# Designing a minibinder for a SprT-like protein

The target is a SprT-like domain-containing protein from Bacteroidota.

Target sequence: MTLLLQHSVIFKIVKPRKTKLGDFRAGLRGEKHQITVNGDLSPYSFLITTLHEFAHLITYESYGRKVAPHGEEWKHEYRKLLLPVVQSGHLPEDIEKVLMNSLIRVKAASCSDQHLHRVLLRYDVKSAPTPTLESLEKNSTFALNGKTFVKGKLRRTRFLCTDTETNRQYLVNALARVTEIKHGK

Starting binder: EEEEEAEKLAFLASLIFEIFLRFMRYRPENGISSEEAINVARALRAYVALLRFIARERRERERQ

The predicted pose of the binder on its target:
């Protein structure tokens, strides 16, 4: 176990990706581990994303592939990194409250994750012109990932949206950044 | 056991600190508003608190 702690890690700040903010890739056959984090994040999102990926590294070093990536082992390591940061008193009060609540209420992760994301968006300098799906009016038309949708009803944390070309329905995250299509109405 | 845990934390703290300094360099060409500069400083201070916590735990173990 001690030998795994001595492995170097390659950390890269990368061009923004739409599907993920950070990534952990375990090294194989003597290769170094790799962590990547998007370069356009707010300072708070960058810090939190980096701690998230380091928790994956620590968990992998201790358990390998034998445990779930976001299981109890990962949650334990993440909390150990996060607690001193939250208790520092340097984070904005809104971020601190959401993170502290997440630390206390382990089982409310999905609901807390959306609250954390919403709070972190307040500090996103890139977000100014691009609305979230939840901010659009009911039945609005919007573009996302090269497809056009009509906004439907809220289902927990996602909106039921209809692809205008195929008529297939998809659940889209309420906080997804979308391009509103204002046409003839 | 406990000494291995402290070494893991010290390594991570040092690595995280260097990463945050590289993040600062990645941003300079975009310009920084005074509000963004305040947020950067606050995030860095929160990160330094993690480093101080880890360093304190390591010193306490060495004195035992």
């Amino acid at each position: 176990m001690t030998l795994l702690l001595q492995h170097s890690v390659i950390f890269k700040i990368v061009k923004p990706r739409k599907t993920k903010l950070g990534d952990f890739r375990a090294g194989l056959r003597g290769e170094k581990h790799q962590i990547t984090v998007n370069g356009d994040l707010s300072p708070y999102s960058f810090l939190i994303t980096t701690l998230h990926e380091f928790a994956h590294l620590i968990t992998y070093e201790s358990y390998g592939r034998k445990v779930a990536p976001h299981g109890e082992e990962w949650k334990h390591e993440y909390r150990k990194l996060l607690l001193p940061v939250v208790q520092s008193g340097h984070l904005p009060e809104d971020i601190e409250k959401v993170l502290m609540n997440s630390l206390i209420r382990v089982k409310a992760a999905s609901c807390s994750d959306q609250h954390l994301h919403r709070v972190l968006l307040r500090y996103d300098v890139k977000s100014a012109p691009t609305p979230t799906l939840e901010s659009l009016e009911k039945n609005s038309t919007f573009a996302l990932n090269g497809k056009t949708f009509v906004k439907g009803k809220l289902r927990r944390t996602r909106f039921l949206c209809t692809d205008t070309e195929t008529n297939r329905q998809y659940l889209v995250n309420a906080l997804a950044r979308v391009t509103e299509i204002k046409h003839g109405k | 056991e406990e000494e291995e845990e402290a070494e893991k934390l010290a390594f991570l703290a040092s690595l995280i600190f260097e990463i945050f300094l590289r993040f600062m360099r990645y941003r300079p060409e975009n310009g920084i508003s005074s509000e963004e500069a305040i947020n950067v400083a606050r995030a860095l201070r929160a990160y330094v608190a993690l480093l101080r916590f880890i360093a304190r735990e390591r010193r306490e173990r060495e004195r035992q």

All structures and binding effects here are computed predictions, and experiments could tell a different story.

1. What does A46S do in the binder's second helix? The alanine rests against the target's L91. The variant ranks better and becomes the best design so far. The serine only grazes target S88 and H90, but the whole binder shifts: its L15 and I19 reach target L5, and its F20 meets P43. Binder F23 leaves P43, and R42 loses contact with Y44 and a hydrogen bond to the H90 backbone. The gain may owe more to this new seating than to the serine's own contacts.

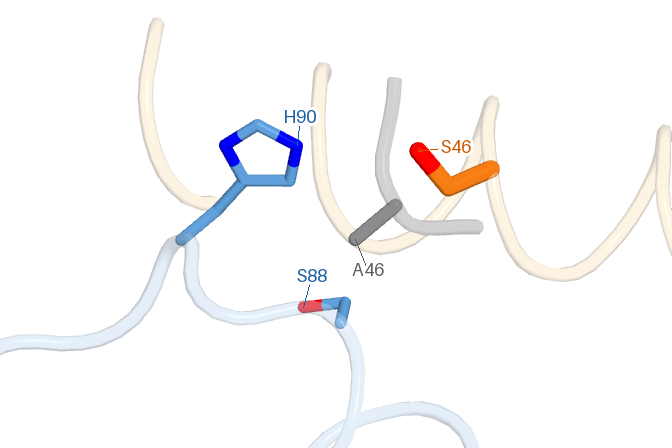
A46S near target S88 and H90, with the old binder laid onto the new pose, the old side chain in gray, the new one in orange and target residues in blue. Only one of the repeated predictions is pictured each time, with dashes for its possible hydrogen bonds; the text goes by what most predictions agree on, which may be fewer bonds.

2. How does L15Q+E36D fare? Binder L15, in the first helix, touches target L5 and F54, while E36, in the second, lies against P43, Y44 and Y123. Predicted binding is stronger, and both mutations are kept. Q15 just brushes target L5 and Q6, while the shorter D36 stays on P43 and Y44 and hydrogen-bonds to the tyrosine. Binder I16 also gains target L51, as L12 loses L81. The hydrogen bond is a plausible contributor, but neither mutation is tested alone.

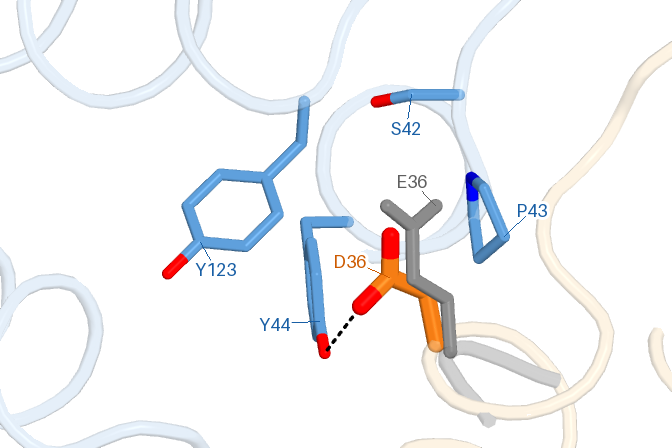
E36D with target S42, P43, Y44 and Y123.

3. What happens when R42E reverses a charge on the second helix? The arginine lies against target H90. Predicted affinity is lower, so R42 stays. The glutamate touches H90 too, which leaves the drop unexplained by contacts. Perhaps the nearby backbone carbonyls, which arginine bonds to in the starting design, suit a positive side chain better.

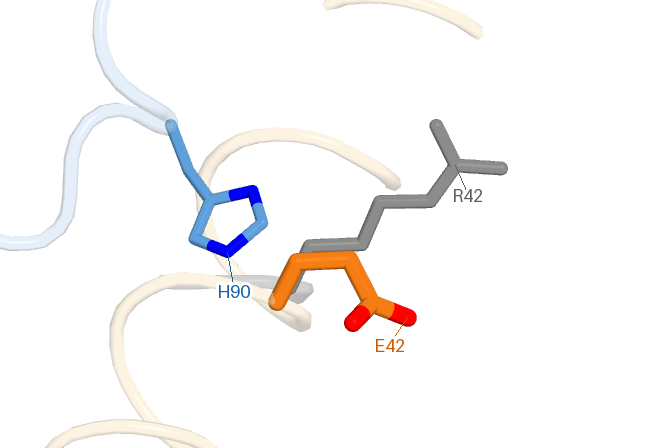
R42E beside target H90.

4. What about E5D+L9S+R22Q+F23L, all in the first helix? Binder E5 forms a salt bridge with target K80, L9 grazes L81, R22 touches M1 and L3, and F23 sits on I13 and F46. This variant ranks far worse and is dropped. D5 keeps the salt bridge and L23 keeps the same partners, but S9 and Q22 make no lasting contact. Binder I16 trades target L51 for T50, and I19 loses F54. Looser hydrophobic packing may be responsible, though no single mutation can be blamed.

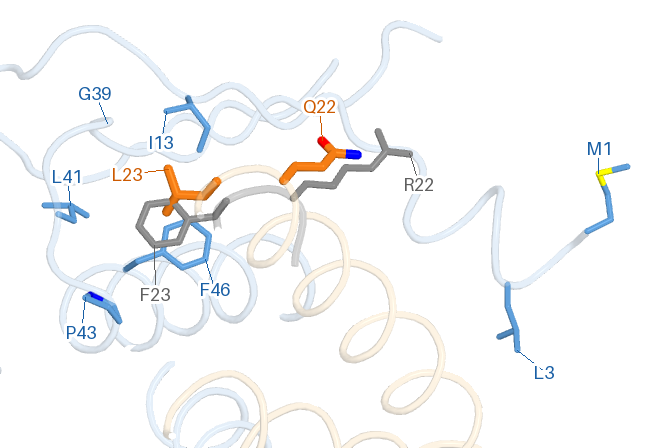
F23L and R22Q with target M1, L3, I13, G39, L41, P43 and F46.

5. How does the first helix respond to I16Y? The isoleucine nestles against target L51 and F54. Predicted binding is much weaker, and I16 is retained. On paper the tyrosine does more, touching target L47, T50, L51 and F54 and hydrogen-bonding to the L47 backbone. A likely explanation is that a bulky ring with a polar tip crowds a hydrophobic spot that isoleucine already fills.

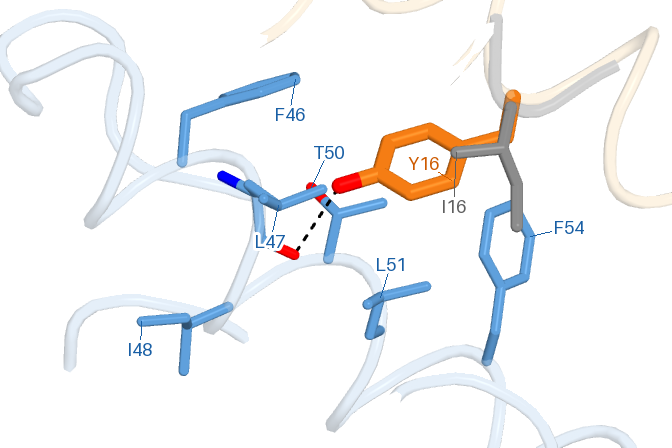
I16Y among target F46, L47, I48, T50, L51 and F54.

6. What does D36R change? The binder's aspartate touches target P43 and Y44 and hydrogen-bonds to Y44. The mutation is predicted to be highly damaging and is discarded. Arginine keeps both neighbors and reaches target Y123, bonding to its backbone, but gives up the bond to Y44. Since the designs with glutamate or aspartate here seem to fare better, the site may prefer an acid to a long, positive side chain.

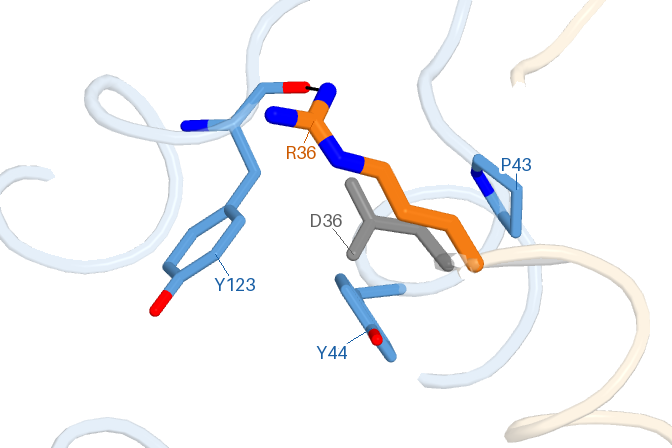
D36R with target P43, Y44 and Y123.

7. What comes of exchanging aromatic rings with Y47W? In the best design so far, this second-helix tyrosine rests on target P84 and V85. Predicted affinity is higher, and W47 is carried forward. Tryptophan holds those contacts and extends to target L51 and L81. Its broader ring probably covers this hydrophobic patch more completely, with no hydroxyl to bury.

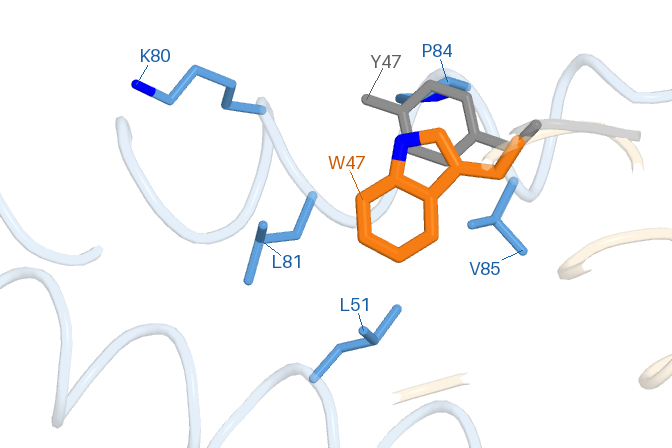
Y47W with target L51, K80, L81, P84 and V85.

8. Does adding a hydroxyl with F23Y matter? The binder's phenylalanine sits on target I13 and F46. The ranking is about the same, so F23 remains. The tyrosine keeps F46, swaps I13 for P43 and hydrogen-bonds to the backbone of target L41, while binder A37 also meets P43. The new bond may only offset the lost contact and the cost of taking a hydroxyl out of water.

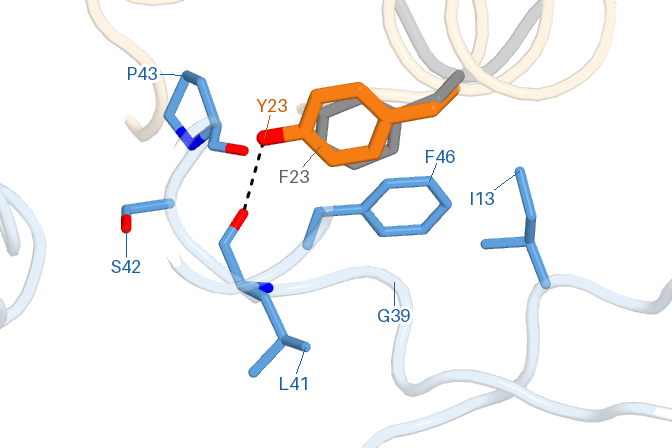
F23Y with target I13, G39, L41, S42, P43 and F46.

9. What is the effect of L50R in the second helix? In the current pose, the leucine has no consistent contact with the target. The mutation is predicted to be tolerated, without a gain, and is not kept. Arginine finds no partner either, which probably explains the indifference. Elsewhere, binder R27 touches target G39 but also comes near the similarly charged K126.

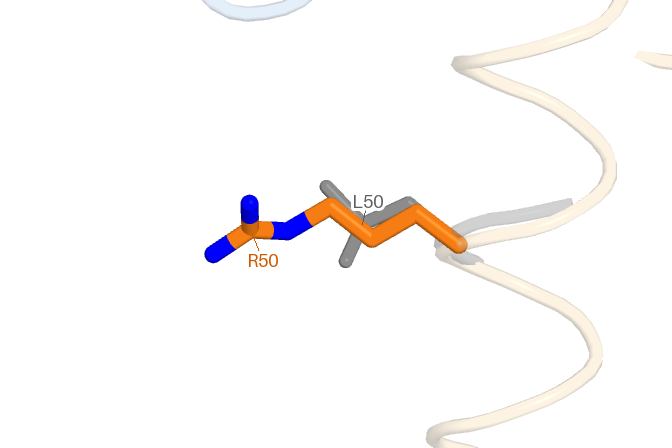
L50R, with no target residue close enough to be drawn.

10. How does E5G+F11I+L12F+F20L play out along the first helix? Binder E5 pairs with target K80, the binder's F11 has no stable partner, L12 touches F54 and I58, and F20 touches P43 and F46. Predicted affinity is much lower, and the set is rejected. The binder shifts, with G5 and I11 clear of the target. F12 now meets target F11, T50 and F54, while L20 retains only F46. Binder I16 loses L51, I19 loses F54 and F23 loses I13, although R42 gains Y44 and backbone bonds to H90 and L91. Disturbed packing could be the cause, and glycine may also weaken the helix, but these effects cannot be separated.

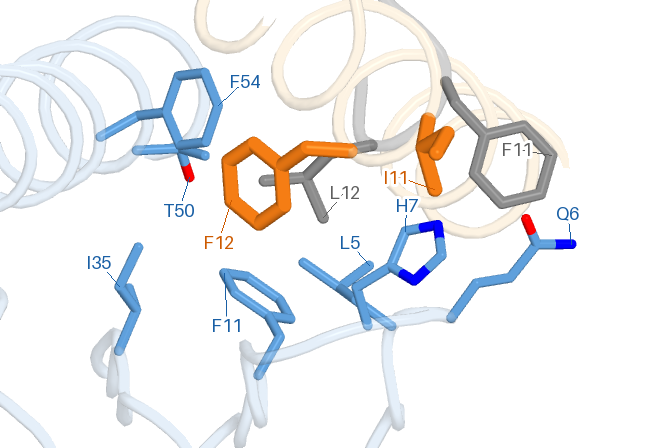
L12F and F11I, with the old binder laid onto the new pose, near target L5, Q6, H7, F11, I35, T50 and F54.

11. What does E5D do on its own? The binder's glutamate makes a salt bridge with target K80. Predicted binding is essentially unchanged, and E5 stays. The shorter aspartate hardly reaches the lysine, suggesting that this charge pair contributes little.

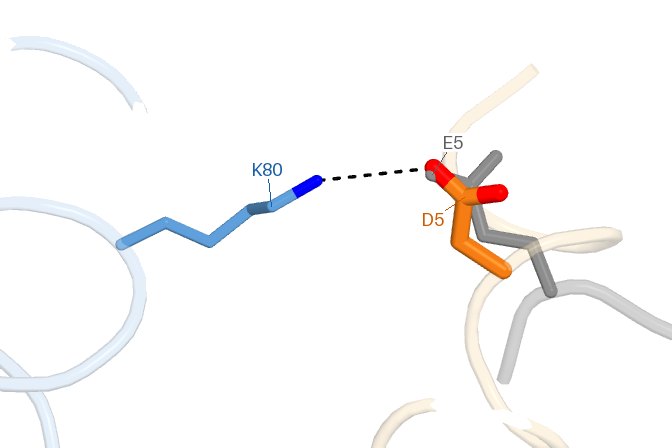
E5D near target K80.

12. And R22Q on its own? The binder's arginine leans on target M1. This variant ranks about level with the best design so far and is not adopted. Glutamine touches target L3 instead, and binder R27 picks up G39. One modest contact seems to substitute for another. With E5D also neutral alone, suspicion for the drop in variant 4 moves toward L9S, F23L or the combination.

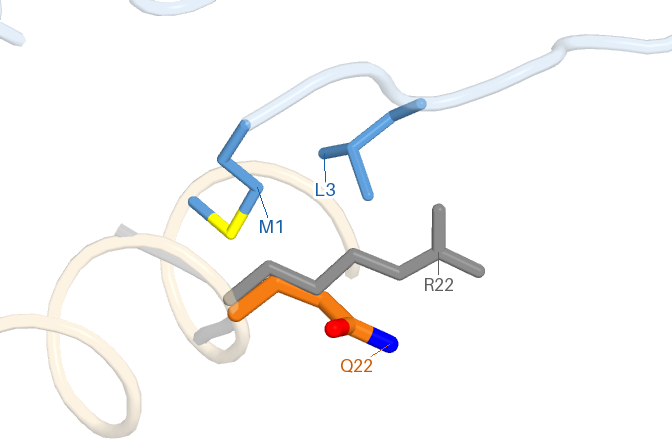
R22Q with target M1 and L3.

13. Where does R22H+R27S lead? Binder R22 touches target M1, while R27, in the loop between the helices, lies on D40 and hydrogen-bonds to the backbones of G39 and L41. Predicted affinity holds about steady, and the pair is set aside. Neither new side chain keeps a regular contact, though binder I32 gains target V125. The arginine's bonds appear dispensable, perhaps because water can replace them.

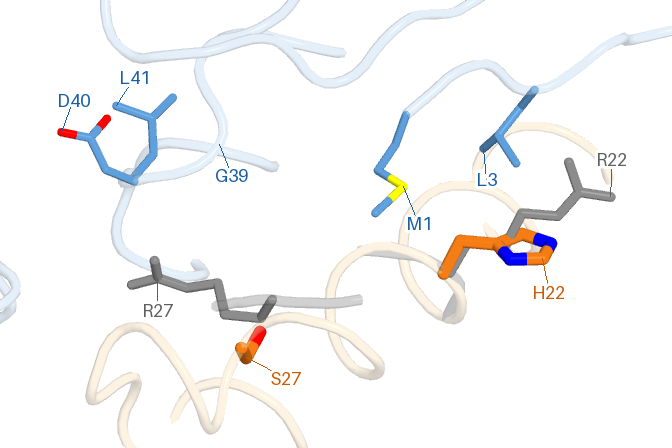
R27S and R22H with target M1, L3, G39, D40 and L41.

14. What follows from R27V+G31F+S33E+W47F? In the binder's loop, R27 touches target D40 and bonds to G39 and L41, G31 grazes V125, and S33 grazes P43. On the second helix, W47 covers target L51, L81, P84 and V85. The variant ranks much worse and goes no further. V27 only skims G39, E33 has no partner, and F31 lands on P43 as binder I32 leaves it. F47 no longer reaches L51, and binder F23 gains G39. The smaller ring at 47 and the loss of a flexible loop glycine are both plausible causes, but neither is isolated.

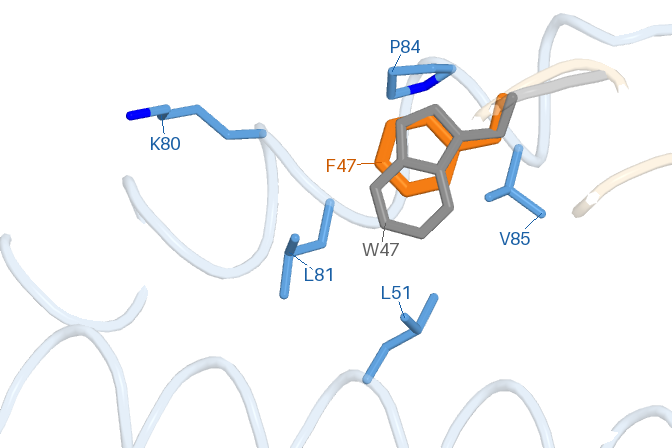
W47F with target L51, K80, L81, P84 and V85.

15. What does E1M+E2S+R22Q+F23Y bring? Binder E1 and E2 have no stable contact with the target, R22 touches the target's M1, and F23 sits on I13 and F46. The combination is predicted to be advantageous and is kept. The first two residues still have no partner, and Q22 brushes target M1, L3 and I13. Y23 again rests on P43 and F46 and bonds to the L41 backbone. Binder Y26 gains G39, while I32 loses P43 and E5 loses its salt bridge. R22Q and F23Y were each neutral alone, so the gain may come from pairing them or from removing negative charge at the binder's tip. The contacts do not settle it.

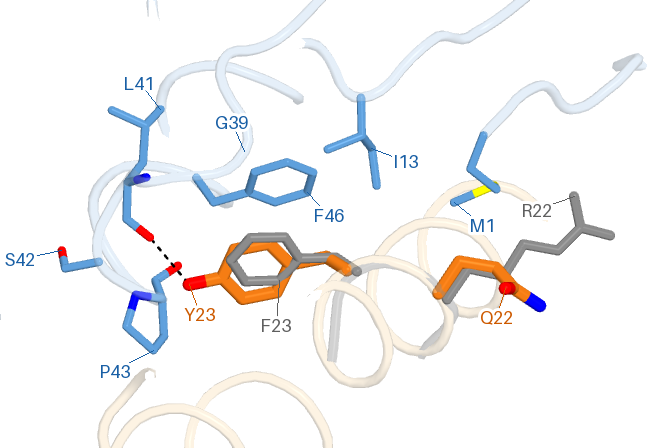
F23Y and R22Q with target M1, I13, G39, L41, S42, P43 and F46.

That variant is the best overall. It carries E1M+E2S+L15Q+R22Q+F23Y+E36D+A46S+Y47W, ranks far better than the starting binder and has a confidently predicted interface.

Final binder: MSEEEAEKLAFLASQIFEIFLQYMRYRPENGISSEDAINVARALRSWVALLRFIARERRERERQ

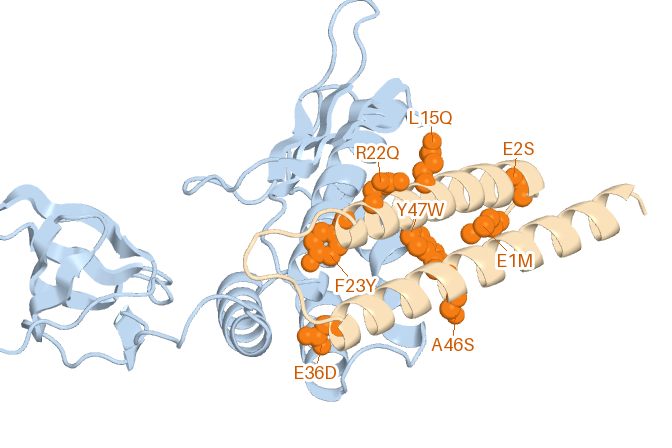
The final complex, with the target in pale blue, the binder in pale orange and side chains that differ from the start as orange spheres.

So what does this target want from a binder? The predictions favor a well-fitted hydrophobic core. On the first helix, binder L12, I16, I19 and F20 cover the surface around target F46, L51 and F54, with compact isoleucine much preferred to tyrosine at 16. Position 23 accepts phenylalanine or tyrosine against F46. On the second helix, V40 and L44 meet target L47, and position 47 does best with tryptophan spanning L51, L81, P84 and V85.

Around that core, the predictions favor aspartate at binder position 36 and asparagine at 39, both bonding to target Y44, although the asparagine is never varied. They also prefer arginine to glutamate at 42, beside H90, and serine to alanine at 46. Binder positions 5, 22, 27 and 50 appear more forgiving. The changes to avoid are a bulky ring at 16, arginine at 36, an acid at 42 and combinations that pull the first helix away from target L51 and F54.